# Reading a nanobody interface with a Veillonella phage protein

A lysine on one helix of the target, a phage protein from Veillonella, offers both a charged tip and a long hydrocarbon stem. Hydrophobic residues lie to one side of it, and a threonine and two acidic residues to the other. We follow a nanobody as it is edited against this surface. Every structure and every effect on binding described here comes from computation, not experiment.

Target: MKKIECNYFGQGQYIYFNISRLAQLEQAIGVKAMELITTVPGLTELLHAFSIGLAHEQRQTPNWYANRIDELLEEGVTFDELSTVVLKALIGSGLLGKKAYAMAFPDEAVESDNEEVKN

Starting nanobody: DVQLQASGGGSVQAGGSLRLSCVASQNLDRNWILGWYRQVPGSQRERVALIFGEFAAYAGSVEGRFTISRDNAKNSIYLQMNNLKPEDSAVYYCRADDKGSYWGQGTQVTVSS

This is the structural model for those sequences.
């Protein structure tokens, strides 16, 4: 999986999803993770994604993230910017297979047999 | 700041095709999520397609009919729209996301029955 830099909730933090975290997320929001990739996530989905994907940095509830996002919005951070971080982490989870991962993160796939893709 | 210019909108009969273009003012960064959004007056913008690196994903309502692509040499992203339906009528916007959001101006697509 790919760790995505996420400084919104603490400096030097990374958000990521492995299979266990994806399963927790899907159970918490009632939709498949692929749905979050193909559409704009709703507020509830985003809060659970941060709570689960940052659990190794800090163990915080979705409501804690909601309060922090209120402060970020007042500072001029947009919902779209927050969603982008989660979207990259979901794509970087490997859920969509090695080929999709290599298409999204070609530098991470430098040992791949797919050398012609770099053009 | 990145500037985006969208074009290629117009009027077409149902079942027809259009190709939207969006030119960036600088080289496209592979760390950007590039996308096409659409908006009907009085509604929120919805994402219809995204591309991140070479990975592409689509809203269910356009999957199989729309194709997003990029041309890094021309600093451009494209939306090929096939088998257009009246419900595809909207203002279409391109967007680039990384640490901030950069939006193009809209281009109107109108699909007649």
């Amino acid at each position: 999986m790919k760790k995505i830099e996420c400084n919104y909730f603490g400096q030097g933090q990374y958000i990521y999803f492995n299979i266990s975290r994806l399963a927790q997320l899907e159970q918490a929001i009632g939709v498949k993770a692929m749905e979050l990739i193909t559409t704009v996530p709703g507020l509830t989905e985003l809060l659970h994604a941060f709570s689960i994907g940052l659990a190794h940095e800090q163990r915080q509830t979705p409501n804690w993230y909601a309060n922090r996002i209120d402060e970020l919005l007042e500072e001029g951070v947009t919902f779209d910017e927050l969603s982008t971080v989660v979207l990259k982490a979901l794509i970087g989870s490997g859920l969509l297979g090695k080929k999709a991962y290599a298409m999204a993160f070609p530098d991470e796939a430098v040992e791949s047999d797919n050398e012609e893709v770099k053009n | 700041d990145v500037q985006l210019q969208a074009s290629g909108g117009g009027s077409v009969q149902a079942g027809g095709s259009l190709r939207l273009s969006c030119v960036a003012s600088q080289n496209l960064d592979r760390n950007w999520i590039l996308g096409w959004y659409r908006q009907v007056p009085g509604s929120q913008r919805e994402r219809v397609a995204l591309i991140f690196g070479e990975f592409a994903a689509y809203a269910g309502s356009v999957e199989g009919r729309f194709t997003i692509s990029r041309d890094n040499a021309k600093n451009s992203i494209y939306l090929q729209m096939n088998n257009l339906k009246p419900e595809d009528s909207a203002v279409y916007y391109c967007r680039a996301d990384d640490k901030g959001s950069y939006w193009g101006q809209g281009t109107q697509v109108t699909v007649s029955s």

Numbering runs sequentially along each chain rather than following an antibody scheme. The lysine is target K88. Each candidate is built from, and compared with, the best design so far, called the working design.

## 1. D97→S

Binder D97, in CDR3, rests against target T84. With D97→S, the predicted association is favored over the starting design.

Serine keeps the contact and adds a hydrogen bond to T84, while binder R95 and W103 gain hydrogen bonds to target D80. A small, neutral hydroxyl probably suits this acidic neighborhood better than a carboxylate. The edit is carried forward.

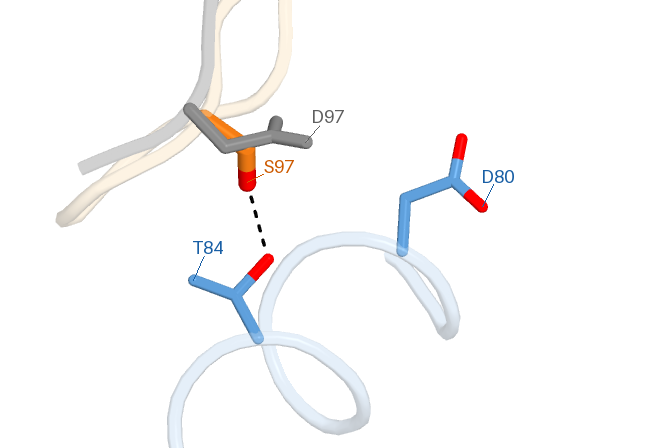
D97→S near target D80 and T84, with the old side chain gray, the new one orange and target residues blue. Throughout, dashed lines are the polar contacts of just the one model drawn; the text counts only contacts that most of the models share.

## 2. F52→W

In CDR2, binder F52 lies against target K88, I91, A104 and F105. The F52→W variant should bind much less tightly than the working design.

Tryptophan keeps three of those partners but loses A104. The larger ring may fit poorly in these surroundings, and F52 stays.

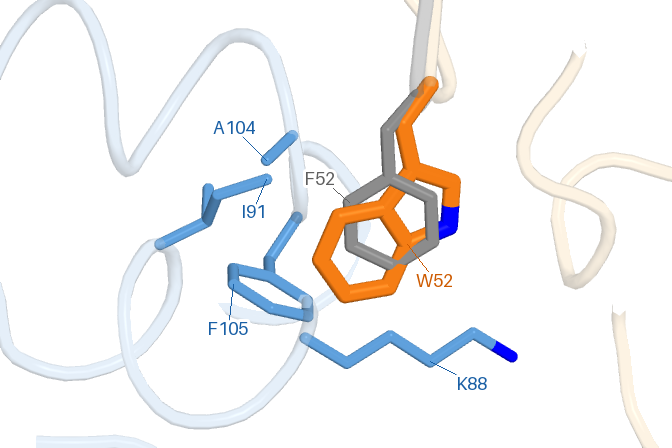
F52→W with target K88, I91, A104 and F105.

## 3. G53→Y

Next in CDR2, binder G53 only grazes target M103 and A104. The prediction for G53→Y is strongly unfavorable.

Tyrosine reaches target F105 and hydrogen-bonds to target K2. However, binder F52 loses A104, and binder E54 shifts its backbone hydrogen bond from M103 to A104. The added bulk seems to displace the loop, and the edit is dropped.

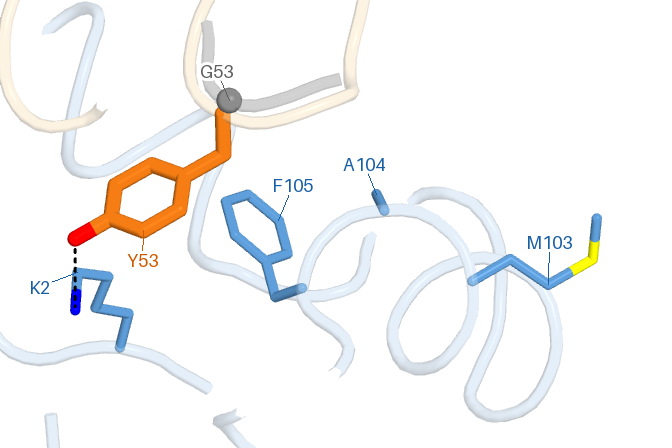
G53→Y with target K2, M103, A104 and F105.

## 4. F52→W + G53→Y

This candidate replaces both the binder ring lying on target K88, I91, A104 and F105 and the glycine beside it. Introduced together, F52→W + G53→Y are a predicted improvement for binding.

W52 now reaches target I4 as well as K88, I91 and F105, while Y53 covers A104 and F105. Binder F55 adds target Y101 and F105. Each edit alone is harmful, so the benefit belongs to the pair, perhaps because tyrosine covers the alanine that tryptophan gives up. Both are carried forward.

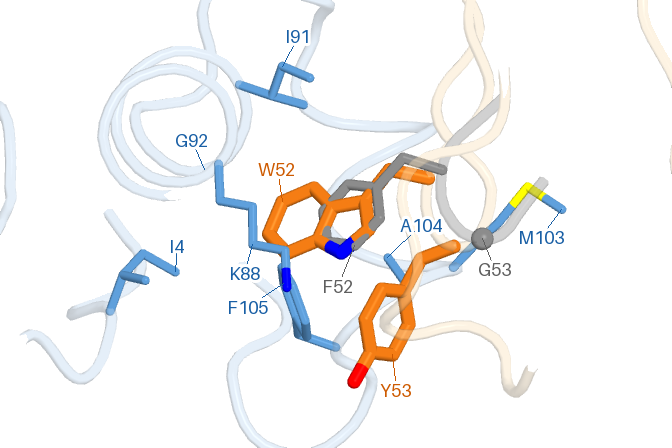
F52→W + G53→Y with target I4, K88, I91, G92, M103, A104 and F105.

## 5. W52→F + G100→S

Binder W52 contacts target I4, K88, I91 and F105, and G100 in CDR3 skims target E81. In silico, W52→F + G100→S should lower affinity sharply.

Phenylalanine loses I4, binder F55 loses Y101 and F105, and serine adds no real contact. The result echoes candidate 3, which also has F52 beside Y53, although a contribution from S100 cannot be excluded. The working design stands.

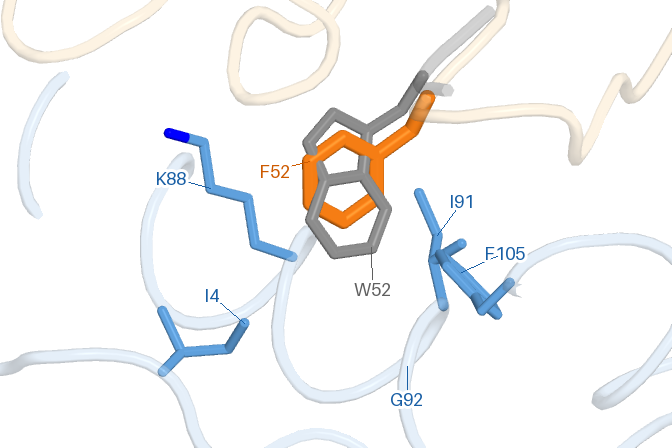
W52→F with target I4, K88, I91, G92 and F105.

## 6. S97→G + K99→V

Binder S97 hydrogen-bonds to target T84, while K99 has only marginal contact with target Y8 and E81. With S97→G + K99→V, the modelled association is heavily disfavored relative to the working design.

V99 makes a backbone hydrogen bond to Y8, but glycine has no lasting contact, and parts of the CDR2 packing loosen. Losing the serine hydroxyl is a plausible cause, though the two edits are not separated. Neither is kept.

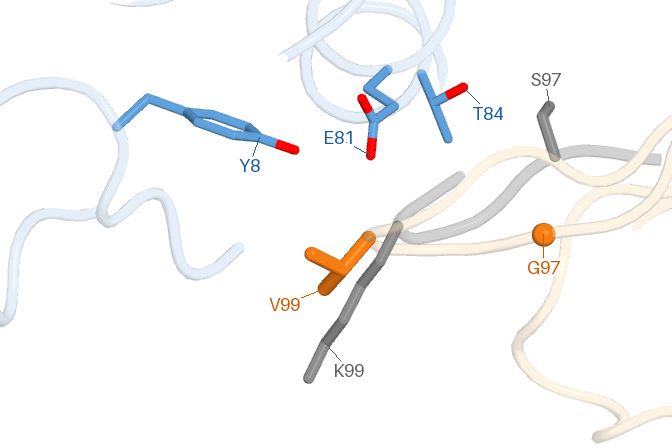
S97→G + K99→V with target Y8, E81 and T84.

## 7. Y53→A + E54→L

Binder Y53 covers target A104 and F105, and E54 lies along M103 and A104. The Y53→A + E54→L variant is expected to bind far less tightly than the working design.

Alanine touches A104 and P106 but not F105, and leucine stays on M103. Binder W52 loses I4, and F55 loses Y101 and F105. This is consistent with W52 needing its tyrosine neighbor, though leucine may share the blame. Both edits are dropped.

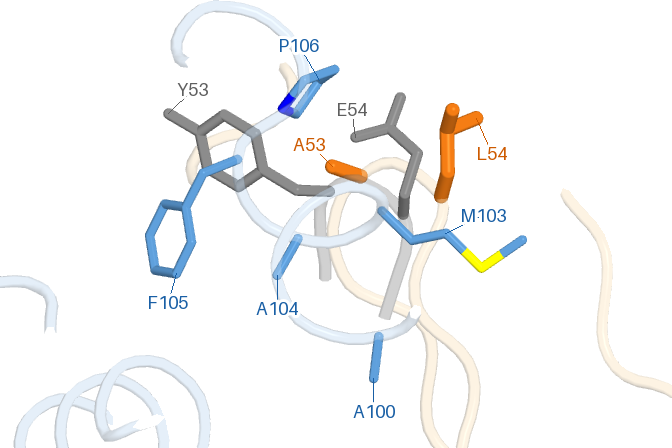
Y53→A + E54→L with target A100, M103, A104, F105 and P106.

## 8. R30→V

In the working design, CDR1 residue R30 merely brushes target M103 and A104. R30→V is computed to be strongly unfavorable.

Valine makes no steady contact, and binder Y53, E54 and F55 each lose a target partner. Arginine may support CDR2 indirectly, and it stays.

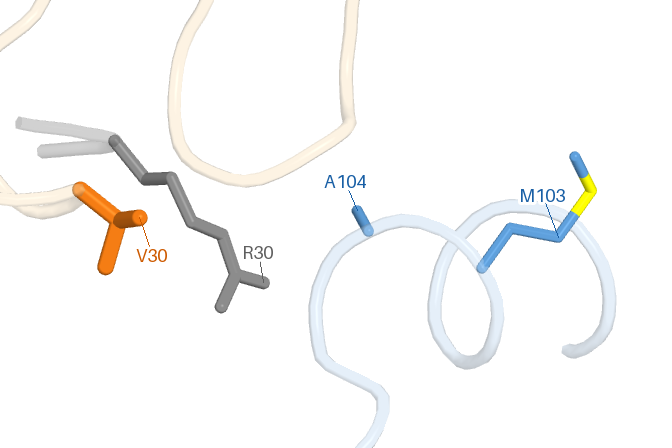
R30→V with target M103 and A104.

## 9. E54→A + A56→T

Binder E54 contacts target M103 and A104, while A56 sits at the fringe of target L96. Introduced into this binder, E54→A + A56→T are a predicted setback.

A54 holds A104 through packing and a backbone hydrogen bond but gives up M103, and threonine finds no stable partner. Binder F55 trades target A100 and Y101 for I37, suggesting that the loop shifts. Neither edit can be singled out, and neither is kept.

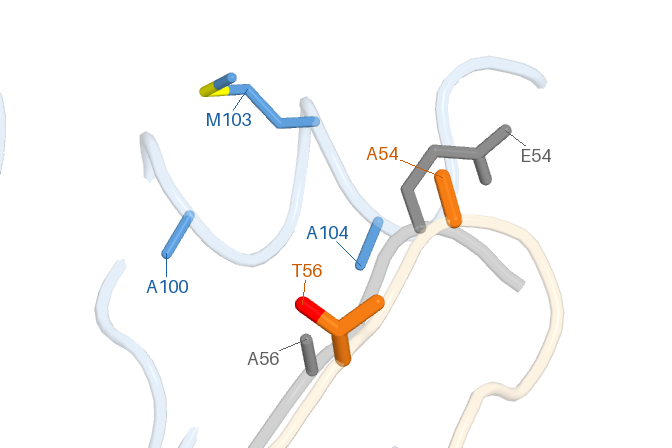
E54→A + A56→T with target A100, M103 and A104.

## 10. R30→I

We return to binder R30 and its faint contact with target M103 and A104. In silico, R30→I should reduce affinity greatly.

Isoleucine makes no steady contact and nothing else changes, so the contacts do not explain the loss. Both branched hydrophobic replacements fare badly, hinting that arginine's charge or flexibility matters. R30 remains.

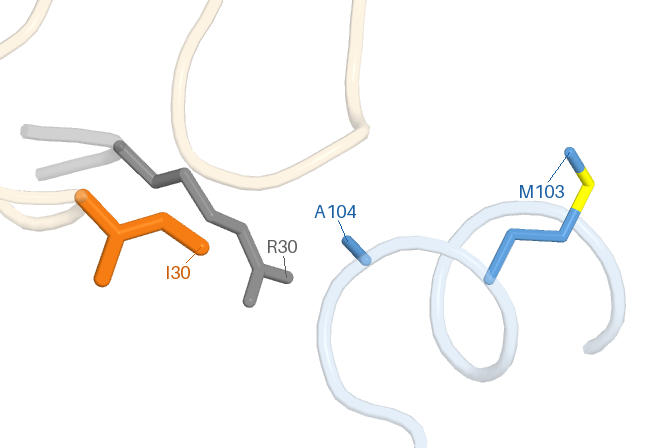
R30→I with target M103 and A104.

## 11. G100→K

Binder G100 is barely within reach of target E81. With G100→K, the predicted association is on par with the working design.

Lysine forms no lasting contact, and binder S97 loses its packing against T84. Placing a positive charge near an acid evidently does not guarantee a salt bridge. Glycine is retained.

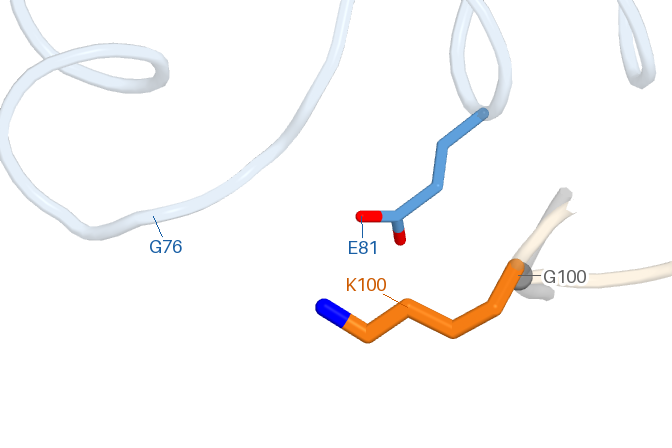
G100→K with target G76 and E81.

## 12. F55→L + S101→K

Binder F55 nestles among target I91, L96, A100, Y101, A104 and F105, while S101 in CDR3 touches target D80. The F55→L + S101→K variant should bind much more weakly than the working design.

The complex cannot be modelled reliably, so there are no new contacts to interpret. Leucine might underfill the hydrophobic patch, or lysine might crowd the D80 region. Both are discarded.

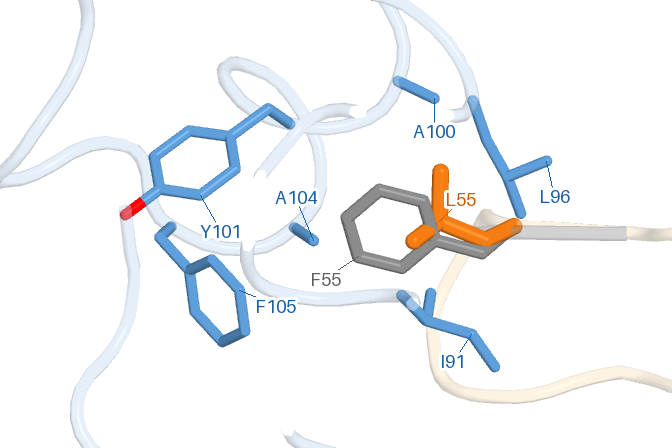
F55→L, laid onto the earlier design's pose, with target I91, L96, A100, Y101, A104 and F105.

## 13. R95→F

In CDR3, binder R95 lies against target D80 and forms a salt bridge with it. The computed effect of R95→F is favorable.

Phenylalanine keeps the packing without the salt bridge. Binder R47 gains contact with target V40, and S101 hydrogen-bonds to the backbone of target E81. A salt bridge must repay the cost of stripping water from its charges, so a ring may be the more economical fit here. The edit is carried forward.

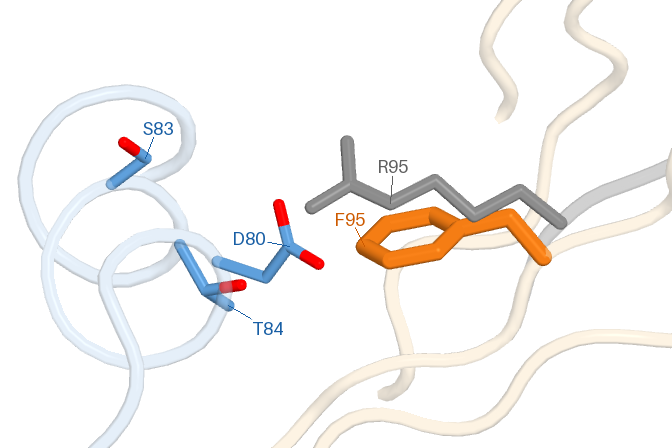
R95→F with target D80, S83 and T84.

## 14. Y53→W

Binder Y53 spans target A104 and F105. Introduced into the working design, Y53→W is an expected setback for binding.

Tryptophan keeps F105 but loses A104, while binder E54 loses M103 and F55 loses A100 and Y101. The bigger ring appears to push its neighbors out of place. Tyrosine stays.

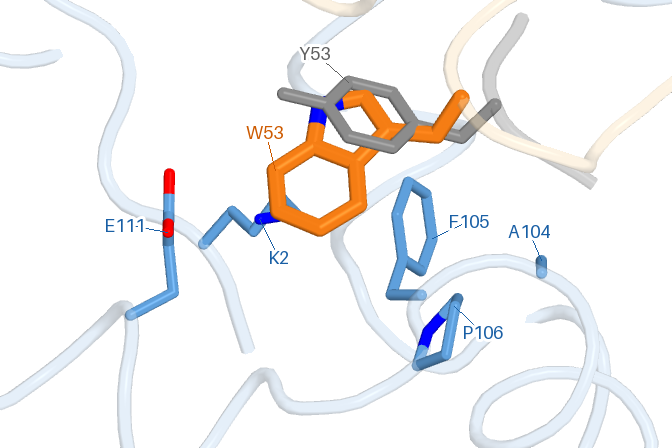
Y53→W with target K2, A104, F105, P106 and E111.

## 15. N31→Q

In CDR1, binder N31 makes a backbone hydrogen bond to target K88. In silico, N31→Q should leave affinity about unchanged.

Glutamine preserves that bond, as one might expect when the main chain does the work. N31 is retained.

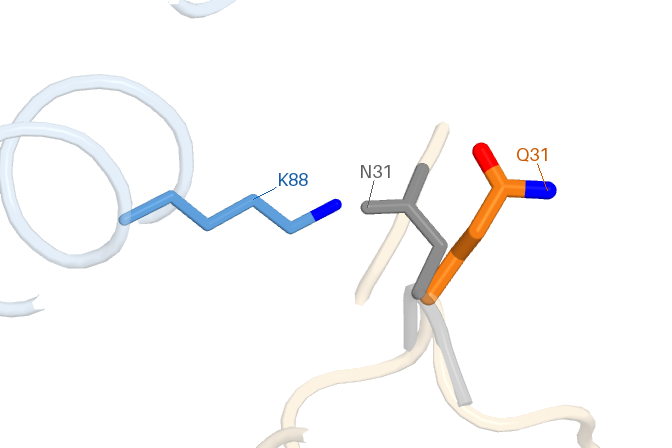
N31→Q with target K88.

## 16. N31→F + F95→G

Binder N31 bonds to target K88 through its backbone, and F95 leans on target D80. With N31→F + F95→G, the predicted association is strongly disfavored relative to the working design.

No trustworthy binding arrangement emerges. Glycine could leave a cavity or destabilize the base of CDR3, and a ring at 31 could disturb CDR1, but these possibilities cannot be told apart. Neither edit is kept.

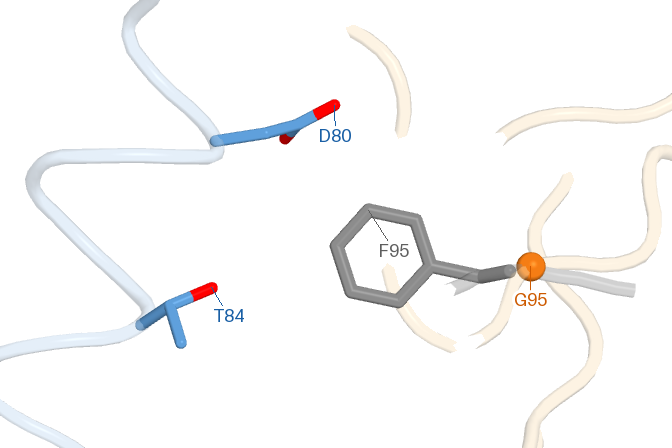
F95→G with target D80 and T84.

## What this target wants from a binder

The best design is candidate 13, which carries F52→W + G53→Y + R95→F + D97→S. Its interface is modelled with confidence, and it is predicted to bind far better than the starting nanobody.

Final nanobody: DVQLQASGGGSVQAGGSLRLSCVASQNLDRNWILGWYRQVPGSQRERVALIWYEFAAYAGSVEGRFTISRDNAKNSIYLQMNNLKPEDSAVYYCFASDKGSYWGQGTQVTVSS

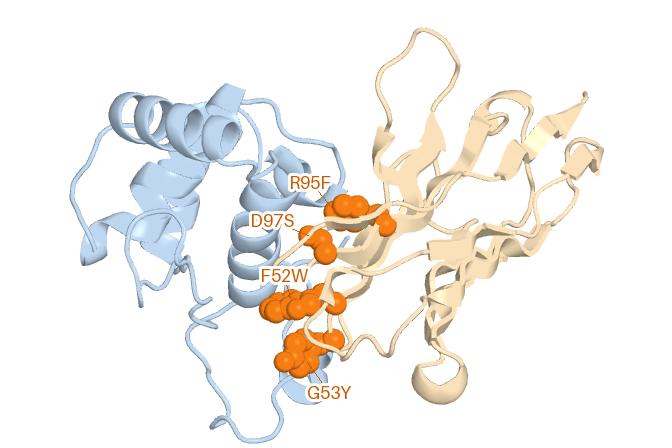
The final complex, with the target pale blue, the binder pale orange and side chains that differ from the start as orange spheres.

The predictions favor an aromatic CDR2 over the target's hydrophobic patch. Binder W52 and Y53 work as a pair, together covering target I4, K88, I91, A104 and F105, while binder F55 reaches toward L96, A100 and Y101. On the polar side, they favor a small hydroxyl at binder 97 for target T84 and a phenyl ring at 95 against target D80.

Other modelled anchors are never tested by an edit. Binder D98 forms a salt bridge with target K88, framework R47 bonds to the backbone of target L36, I37 and T39, and framework W103 bonds to target D80.

The predictions argue against splitting the W52 and Y53 pair, enlarging 53 to tryptophan, or putting valine or isoleucine at 30. Shrinking binder 54, 55, 95 or 97 also looks risky, though that evidence comes only from combined edits. Glutamine at 31 and lysine at 100 are tolerated but offer no predicted gain.